# Reading the interface between a minibinder and TYW1

The surface this binder covers includes a helix bearing both charged and nonpolar side chains, the exposed edge of a neighbouring β-strand, and the loops around them. It belongs to 4-demethylwyosine synthase TYW1 from Desulfurococcales.

Target sequence: MSLTGEPLLYPRLGELIREYHKRDITTFLVTHGVRPDILASLEEEPTQLYLSLEAWSKEKYLEFNRPIVPRAWELVMETIELFPSFKSPTVYRITIIRGFNDHEEAIKGFKKLIEKGNPTYVEVKAYMYMGYSKSRLKPENMPSHEEIREIAKKIADETGYMYLSESIPSRVILLSSIDKPIRHGKGCPDGVKHPEKYVPVMTHEYEEARED

Starting minibinder, 94 residues long: GGGFLTPYDLIDNPEKYGKGVVEVNLEDDLKDDKVFKDVKKELMDIADDLKKDNKDKHKPTAIVIEPDDDSDDLKLKFIPAVVESPDDWFGLDN

Predicted starting complex, target first:
């Protein structure tokens, strides 16, 4: 996997995020984590920040991700160190690839990364084969949902994170550091780290229409 | 459900997420202030139209900003996401 398409957080990304937020549009920023300098300088945080992870160590990162950015693993580690400073919810999206990161050594490595960055959530998600002719991965690398449940349980046991929910069609388990999810709609649940940054995704009128 | 709609995974629902995607070439589009202003206008026009089209009270709007991992170019994708059901709401289901 190449990092050629890594979103380079350019200096004016915060300006764009602010414009969306002025319009009551929530923003979800997904990064591979090689620009901690830009993340640290954002004047406006995204509503929710995701770090995509596949590898658990420098050796495996270089082997699998094949970064073109110099010192990319070290930059990812800087991003992880920065995660606790964000006011917005933060997420590790850990993509499980059967035969690569579905074993105990990887799980213990992910534990260390989770302890270091203290993300709000951990998404344990199956790699999904898309049939691209240039892909180094095959359909056999897609874990079943049952495999994802087993791996997520081991991560939860190692970290103390709690099972929050899952999606069987998407083959994902959501683990959480808090008892209740952060709702991007009306109302701020208990335990939200930065309730003043709670940005609704749904309007008040829609929620009232849904009540029985 | 997934108390956690990661703004409708494009893999699972391409028809819901394919409208209004803007790809920004970071090497070409970021260096020229006029080009940046034009890109910003395009993004916000799409956002404003999406809000207008979904101001019907049950379709909230979000934008996913993510890398284009399928390209050798340095591109960032801005993907409008419309929640068709409150059960698909981010961080919520239940």
């Amino acid at each position: 996997m190449s990092l050629t398409g890594e979103p380079l957080l350019y200096p004016r990304l915060g300006e764009l995020i602010r414009e969306y937020h002025k319009r009551d549009i929530t923003t979800f920023l997904v990064t591979h984590g090689v620009r901690p300098d830009i993340l640290a300088s954002l004047e406006e945080e995204p509503t929710q920040l995701y770090l995509s992870l596949e590898a658990w160590s420098k050796e495996k990162y270089l082997e699998f991700n094949r970064p073109i950015v110099p010192r990319a693993w070290e930059l990812v580690m800087e991003t992880i160190e920065l995660f606790p400073s964000f006011k917005s919810p933060t997420v590790y999206r850990i993509t499980i690839i059967r035969g690569f990161n579905d074993h105990e050594e990887a799980i213990k490595g992910f534990k260390k990364l989770i302890e270091k960055g203290n993300p709000t959530y951990v998404e344990v998600k199956a790699y999904m084969y898309m049939g691209y002719s240039k892909s180094r991965l095959k359909p056999e690398n897609m874990p079943s949902h049952e495999e994802i449940r087993e791996i997520a349980k081991k991560i939860a046991d190692e970290t103390g994170y709690m099972y929050l929910s899952e999606s069987i069609p998407s083959r994902v388990i959501l683990l959480s550091s808090i008892d209740k999810p952060i709702r991007h709609g009306k109302g701020c649940p208990d335990g939200v780290k930065h309730p003043e940054k709670y940005v609704p995704v749904m309007t008040h009128e829609y929620e009232e229409a849904r009540e029985d | 459900g997934g108390g956690f709609l990661t703004p409708y995974d494009l893999i699972d629902n391409p028809e819901k997420y394919g409208k209004g995607v803007v790809e920004v070439n970071l090497e070409d589009d970021l260096k020229d202030d006029k080009v940046f202003k034009d890109v910003k206008k395009e993004l916000m026009d799409i956002a404003d139209d999406l809000k207008k089209d979904n101001k019907d009270k049950h379709k909230p709007t979000a934008i996913v900003i993510e890398p284009d991992d399928d390209s050798d170019d340095l591109k960032l994708k801005f993907i409008p996401a419309v929640v068709e059901s409150p059960d698909d709401w981010f961080g919520l289901d239940n």

All structures and effects on binding here are a computational model's presumably reasonable guesses, and none has been measured. Each mutant is made from the best design so far, the incumbent, and compared with it.

## Tyrosine 8 to alanine and tryptophan 89 to phenylalanine

How does changing the binder's tyrosine 8 to alanine and tryptophan 89 to phenylalanine look for binding? Promising: predicted binding improves.

In the binder's first helix, Tyr8 has no steady partner, whereas Ala8 rests against target Lys125. In its fourth helix, Trp89 only grazes target His184, while Phe89 settles against target Phe28. Smaller side chains may let the binder seat more closely as its pose shifts, though neither mutation can be credited alone. Both are carried forward.

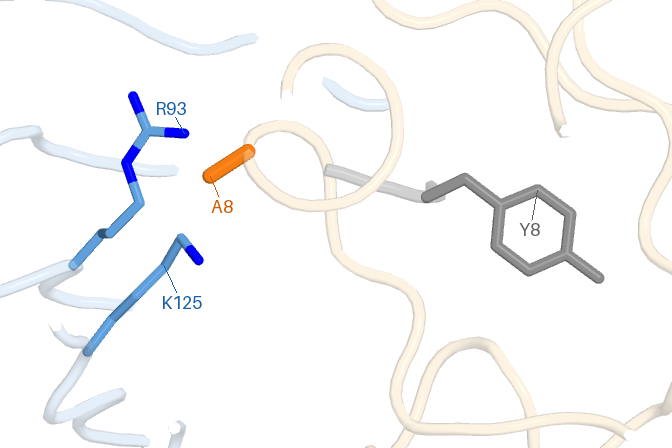
Tyrosine 8 to alanine, with the old binder laid onto the new pose, the old side chain gray, the new one orange, and target Arg93 and Lys125 blue. Dashes in these pictures mark polar contacts in a single prediction; only those that persist from model to model count as bonds in the text.

## Aspartate 29 to phenylalanine

Does changing aspartate 29 to phenylalanine damage binding to the target? It doesn't; binding is predicted to improve.

Asp29, in the binder's second helix, makes no lasting contact. Phe29 lies against target Arg12, Leu13 and Leu16, where the leucines and the arginine's hydrocarbon stem probably suit a nonpolar ring. The pose shifts, and binder Asp12 gains a salt bridge to target Arg93, while binder Lys40 loses one to target Glu19. This mutant becomes the incumbent.

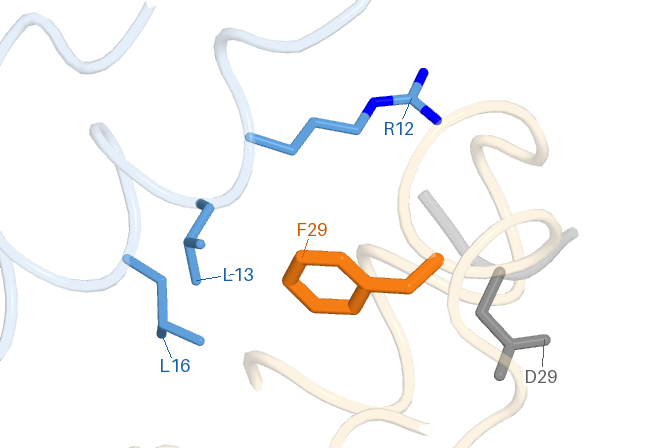
Aspartate 29 to phenylalanine, beside target Arg12, Leu13 and Leu16.

## Phenylalanine 90 to tyrosine

Does changing phenylalanine 90 to tyrosine weaken or strengthen the binder's grip? It strengthens the modelled grip.

Phe90, in the binder's fourth helix, leans on target Leu174. In a shifted pose, Tyr90 nestles among target Phe28, Gln48 and His184 and hydrogen-bonds to target Thr26. A ring tipped with a hydroxyl seems well matched to this partly aromatic, partly polar site. Binder Leu10 and Ile11 also come to rest on target Phe28, and the mutation is kept.

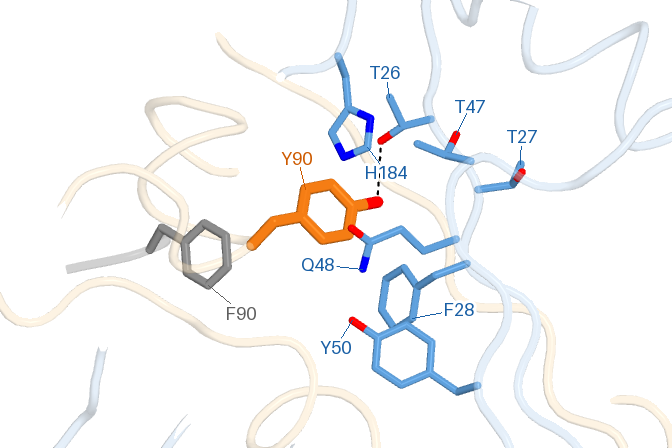
Phenylalanine 90 to tyrosine, overlaid in the new pose, with target residues including Thr26, Phe28, Gln48 and His184.

## Aspartate 9 to threonine

Does changing aspartate 9 to threonine reduce how well the binder holds on? Yes, the predicted hold is greatly reduced.

Asp9, in the binder's first helix, hydrogen-bonds to target Ser170, which Thr9 merely brushes. Binder Thr6 loses its bond to that serine too, and binder Ile11 leaves target Phe28 and Arg93. The carboxylate may help position this whole helix, and the incumbent keeps it.

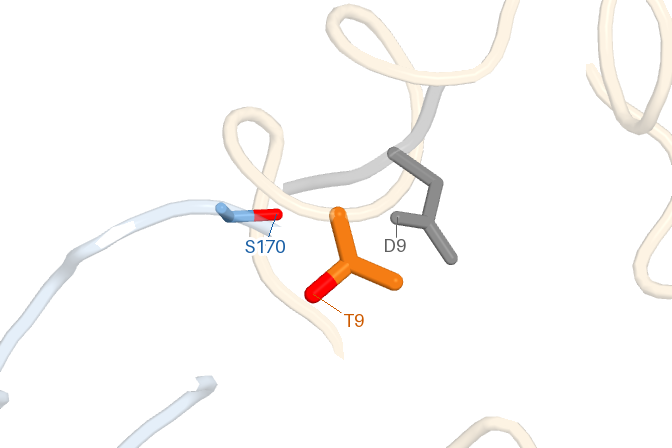
Aspartate 9 to threonine, overlaid in the new pose beside target Ser170.

## Aspartate 32 to glutamine

How does aspartate 32 to glutamine look for binding? Very poor; computed binding deteriorates sharply.

Asp32, in a binder loop, only skims target Arg12, and Gln32 finds no steady partner. The binder adopts a different pose, which so small a change in local contacts does not explain. The incumbent stands.

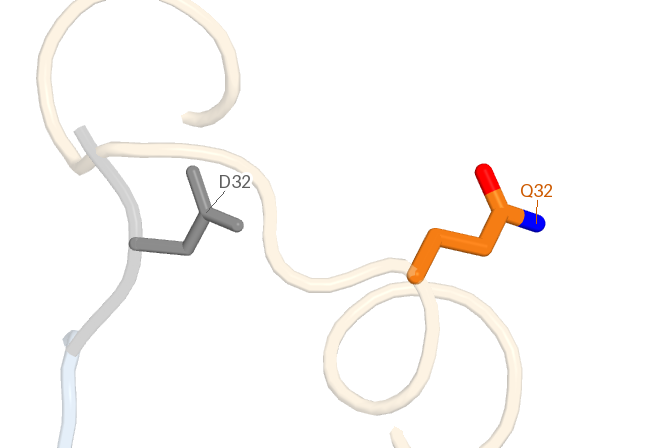
Aspartate 32 to glutamine, overlaid in the new pose, with no target residue near enough to draw.

## Methionine 44 to tyrosine

Is binding damaged by changing methionine 44 to tyrosine? It is; predicted binding suffers badly.

From the binder's third helix, Met44 lies across target Glu19, Tyr20 and Arg23. Tyr44 meets target Leu16 and Glu19 instead, and the shifted pose takes binder Leu10 and Ile11 off target Phe28. A flexible methionine probably follows this surface better than a rigid ring can. Met44 stays.

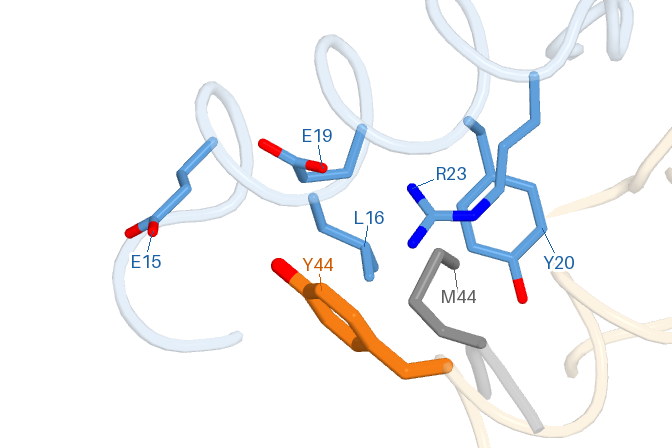
Methionine 44 to tyrosine, with target Glu15, Leu16, Glu19, Tyr20 and Arg23.

## Aspartate 93 to leucine

Would aspartate 93 to leucine loosen or tighten the grip? It is predicted to loosen it.

Asp93, in the binder's terminal loop, forms a salt bridge with target Arg183. Uncharged Leu93 cannot replace it and makes no stable contact, a likely reason for the decline. As the pose shifts, binder Thr6 also parts from target Ser170, and binder Leu10 and Ile11 from target Phe28. The mutation is dropped.

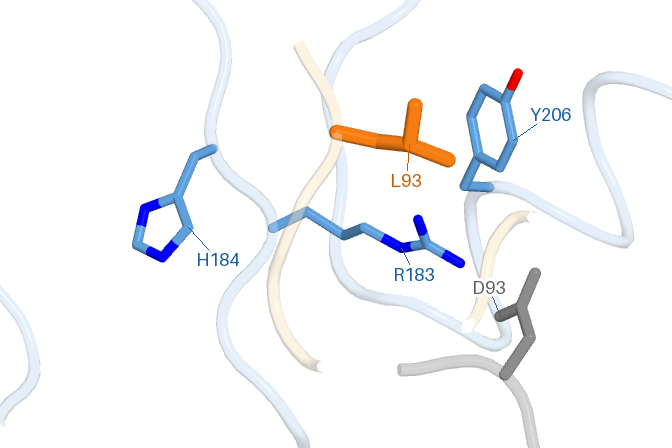
Aspartate 93 to leucine, overlaid in the new pose with target Arg183, His184 and Tyr206.

## Threonine 61 to valine

Does the binder hold on less well with threonine 61 changed to valine? No, the computed hold is essentially unaffected.

Thr61, in the binder's second strand, touches target Tyr20 and pairs through its backbone with target Thr26 and Phe28. Val61, similar in shape, preserves all this and also touches target Ile25, while binder Asn13 loses contact with target Met130. The hydroxyl seems dispensable, as the hydrogen bonds come from the backbone. With no clear gain, the incumbent keeps Thr61.

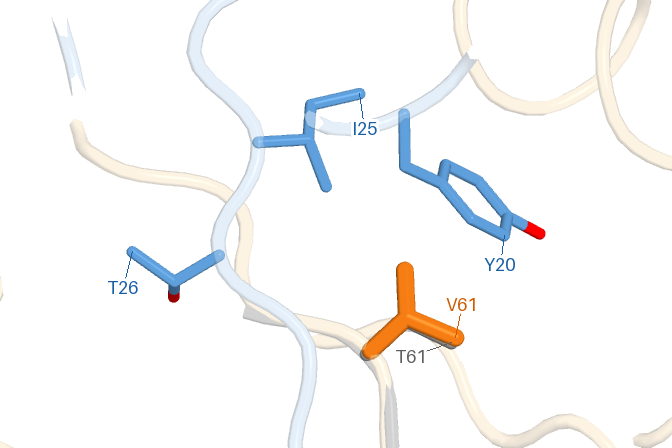
Threonine 61 to valine, beside target Tyr20, Ile25 and Thr26.

## Alanine 47 to valine

What is the outlook for binding with alanine 47 changed to valine? Bleak: modelled binding is far weaker.

Ala47, in the binder's third helix, lightly touches target Tyr20, Arg23 and Ile25. Val47 presses more fully on that tyrosine and isoleucine, but the pose moves, separating binder Thr6 from target Ser170 and binder Leu10 and Ile11 from target Phe28. The branched side chain may act as a wedge, gaining local contact at the expense of the wider fit. Ala47 is retained.

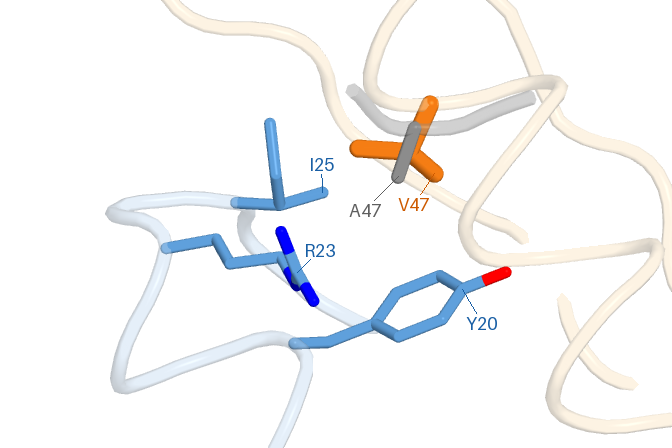
Alanine 47 to valine, with target Tyr20, Arg23 and Ile25.

## Aspartate 56 to histidine and aspartate 93 to glutamate

Do aspartate 56 to histidine and aspartate 93 to glutamate together damage binding? They do; binding is expected to suffer.

Binder loop position 56 has no steady contact with either side chain. At position 93, glutamate keeps the negative charge yet loses the salt bridge to target Arg183 as the pose shifts. Taken with the leucine mutant, this suggests that length matters as well as charge, although His56 may share the blame. Neither mutation is kept.

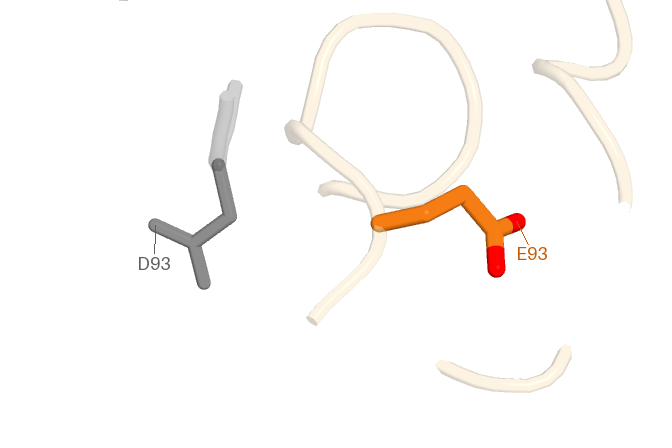
Aspartate 93 to glutamate, overlaid in the new pose, with no target residue close enough to show.

## Leucine 92 to aspartate

Is the grip weaker or stronger after changing leucine 92 to aspartate? Much weaker, by the prediction.

Leu92, in the binder's terminal loop, rests on target Pro181, whereas Asp92 has no lasting contact. The nonpolar proline ring presumably offers little to a carboxylate that prefers water. In the shifted pose, binder Thr6, Leu10 and Ile11 lose contacts again. The incumbent is unchanged.

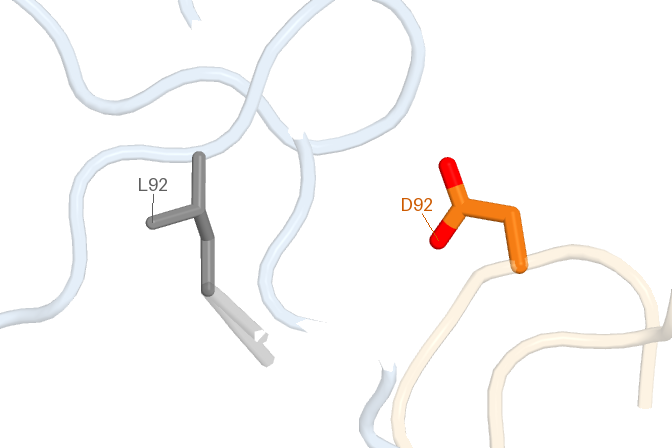
Leucine 92 to aspartate, overlaid in the new pose, with no target residue within drawing range.

## Aspartate 48 to isoleucine and aspartate 72 to tyrosine

Does changing aspartate 48 to isoleucine along with aspartate 72 to tyrosine reduce the hold? Yes, the modelled hold falls steeply.

Asp48, in the binder's third helix, forms a salt bridge with target Arg23, and Asp72, in a binder loop, touches target Ile68. Neither replacement engages the target steadily, and binder Pro7 and Leu10 slip off target Phe28. The lost charge pair is a plausible cause, but the two mutations cannot be judged separately. Both are set aside.

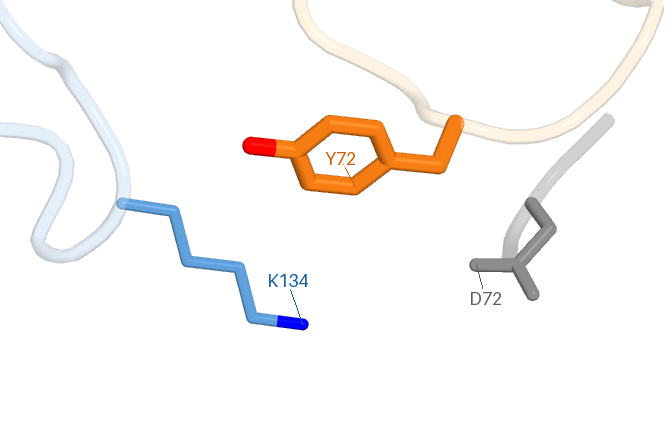
Aspartate 72 to tyrosine, overlaid in the new pose near target Lys134.

## Aspartate 32 to glutamate and lysine 40 to glutamate

How do aspartate 32 to glutamate and lysine 40 to glutamate look for binding? Very unfavorable; predicted binding deteriorates greatly.

Lys40, in the binder's third helix, forms a salt bridge with target Glu15 and lies along target Leu16 and Glu19. Glu40 instead puts a negative charge near Glu15, which should repel it. Binder Glu32 loses the aspartate's faint touch on target Arg12, and the pose is different. Repulsion need not be the whole explanation, since glutamine at position 32 changes the pose by itself. The incumbent remains.

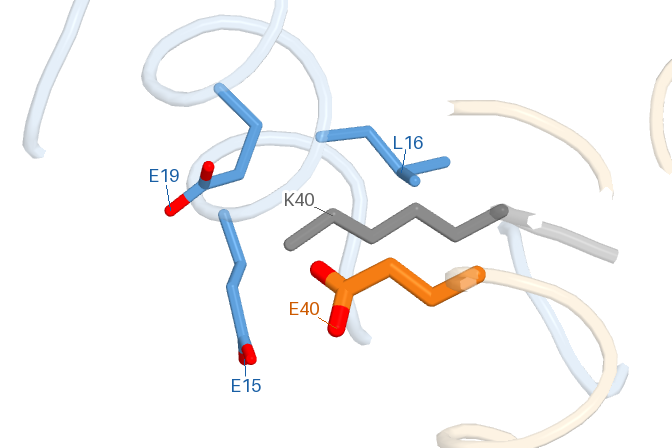
Lysine 40 to glutamate, beside target Glu15, Leu16 and Glu19.

## Aspartate 72 to valine

Does aspartate 72 to valine harm binding? It does; computed binding suffers severely.

Both side chains touch target Ile68 from their binder loop, so the local contact does not explain the result. Farther away, the shifted pose draws binder Leu10 and Ile11 off target Phe28, and binder Asn13 off target Met130. Asp72 stays.

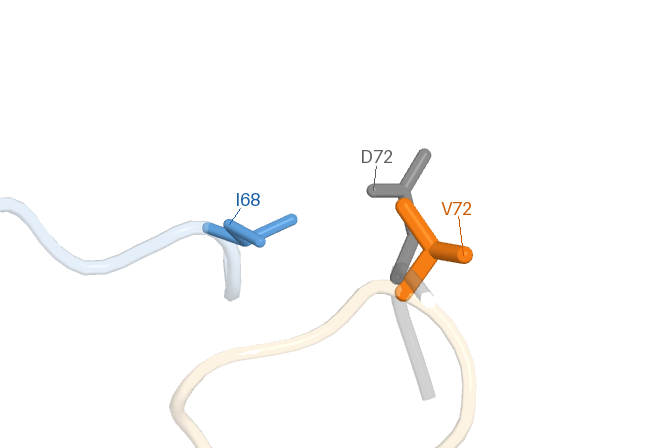
Aspartate 72 to valine, next to target Ile68.

## Lysine 31 to phenylalanine

Will lysine 31 to phenylalanine weaken or strengthen the grip? It weakens the predicted grip.

Lys31, in the binder's second helix, scarcely reaches target Arg12. Phe31 finds a partner in target Tyr10, but the pose shifts, and binder Thr6 leaves target Ser170 while binder Leu10 and Ile11 leave target Phe28. The new aromatic contact apparently fails to repay those losses, and it is not carried forward.

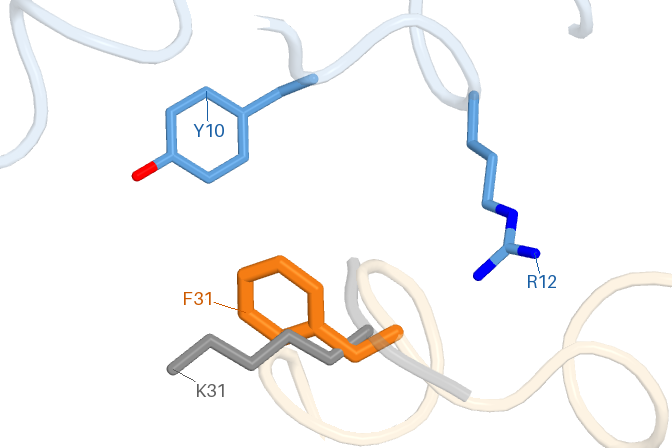
Lysine 31 to phenylalanine, with target Tyr10 and Arg12.

## Aspartate 33 to lysine and alanine 62 to arginine

Is the hold reduced by changing aspartate 33 to lysine and alanine 62 to arginine? Yes, it is expected to be far weaker.

Asp33, in the binder's third helix, forms a salt bridge with target Arg12 that positively charged Lys33 cannot make. In the binder's second strand, Arg62 keeps the alanine's contact with target Phe28 and adds a hydrogen bond to target Thr26, but binder Leu10 and Ile11 lose that phenylalanine. Charge reversal, crowding or both could be responsible. The incumbent takes neither mutation.

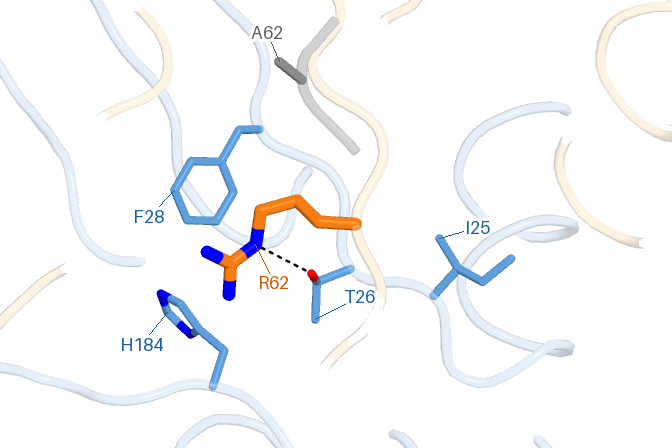
Alanine 62 to arginine, overlaid in the new pose with target Ile25, Thr26, Phe28 and His184.

## What this target asks of a binder

The best design overall combines tyrosine 8 to alanine, aspartate 29 to phenylalanine, tryptophan 89 to phenylalanine and phenylalanine 90 to tyrosine. It is predicted to bind far better than the starting design, and its interface is modelled with confidence.

Final sequence: GGGFLTPADLIDNPEKYGKGVVEVNLEDFLKDDKVFKDVKKELMDIADDLKKDNKDKHKPTAIVIEPDDDSDDLKLKFIPAVVESPDDFYGLDN

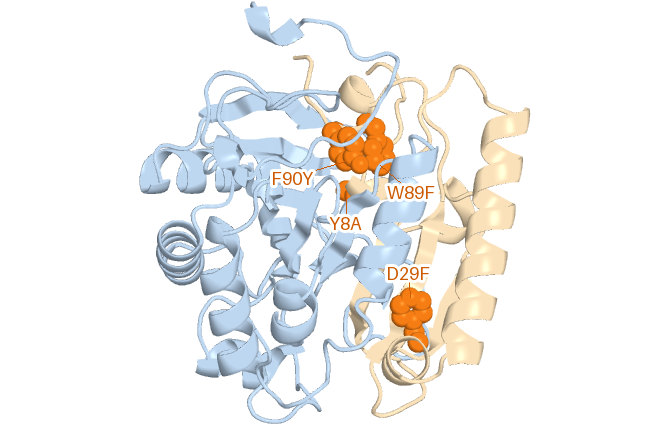
The whole final complex, with the target pale blue, the binder pale orange, and side chains that differ from the start as orange spheres.

The predictions favor a binder whose strand pairs, through the backbone of positions 61 to 65, with target Thr26, Phe28 and Val30. Either threonine or valine serves at position 61. Binder Pro7, Leu10, Ile11, Ala62, Phe89 and Tyr90 gather around target Phe28, with the tyrosine also bonding to target Thr26. Along the target's helix, the favored binder residues are an aromatic ring at 29, a flexible methionine at 44 and a small alanine at 47. Nonpolar Leu92 suits target Pro181.

Around this packing, the predictions favor matched polar partners: binder Asp33, Asp48 and Asp93 opposite target Arg12, Arg23 and Arg183, binder Lys40 opposite target Glu15, and binder Asp9 at target Ser170. They also prefer aspartate at binder positions 32 and 72, for reasons the contacts leave unclear.

They argue against removing or reversing those charges, adding bulk at 44 or 47, and placing aspartate at 92 or phenylalanine at 31. Many of the mutants with weaker predicted binding lose contacts in and beside the binder's first helix even when the mutation lies elsewhere, so any new contact is best judged by what happens to the rest of the interface.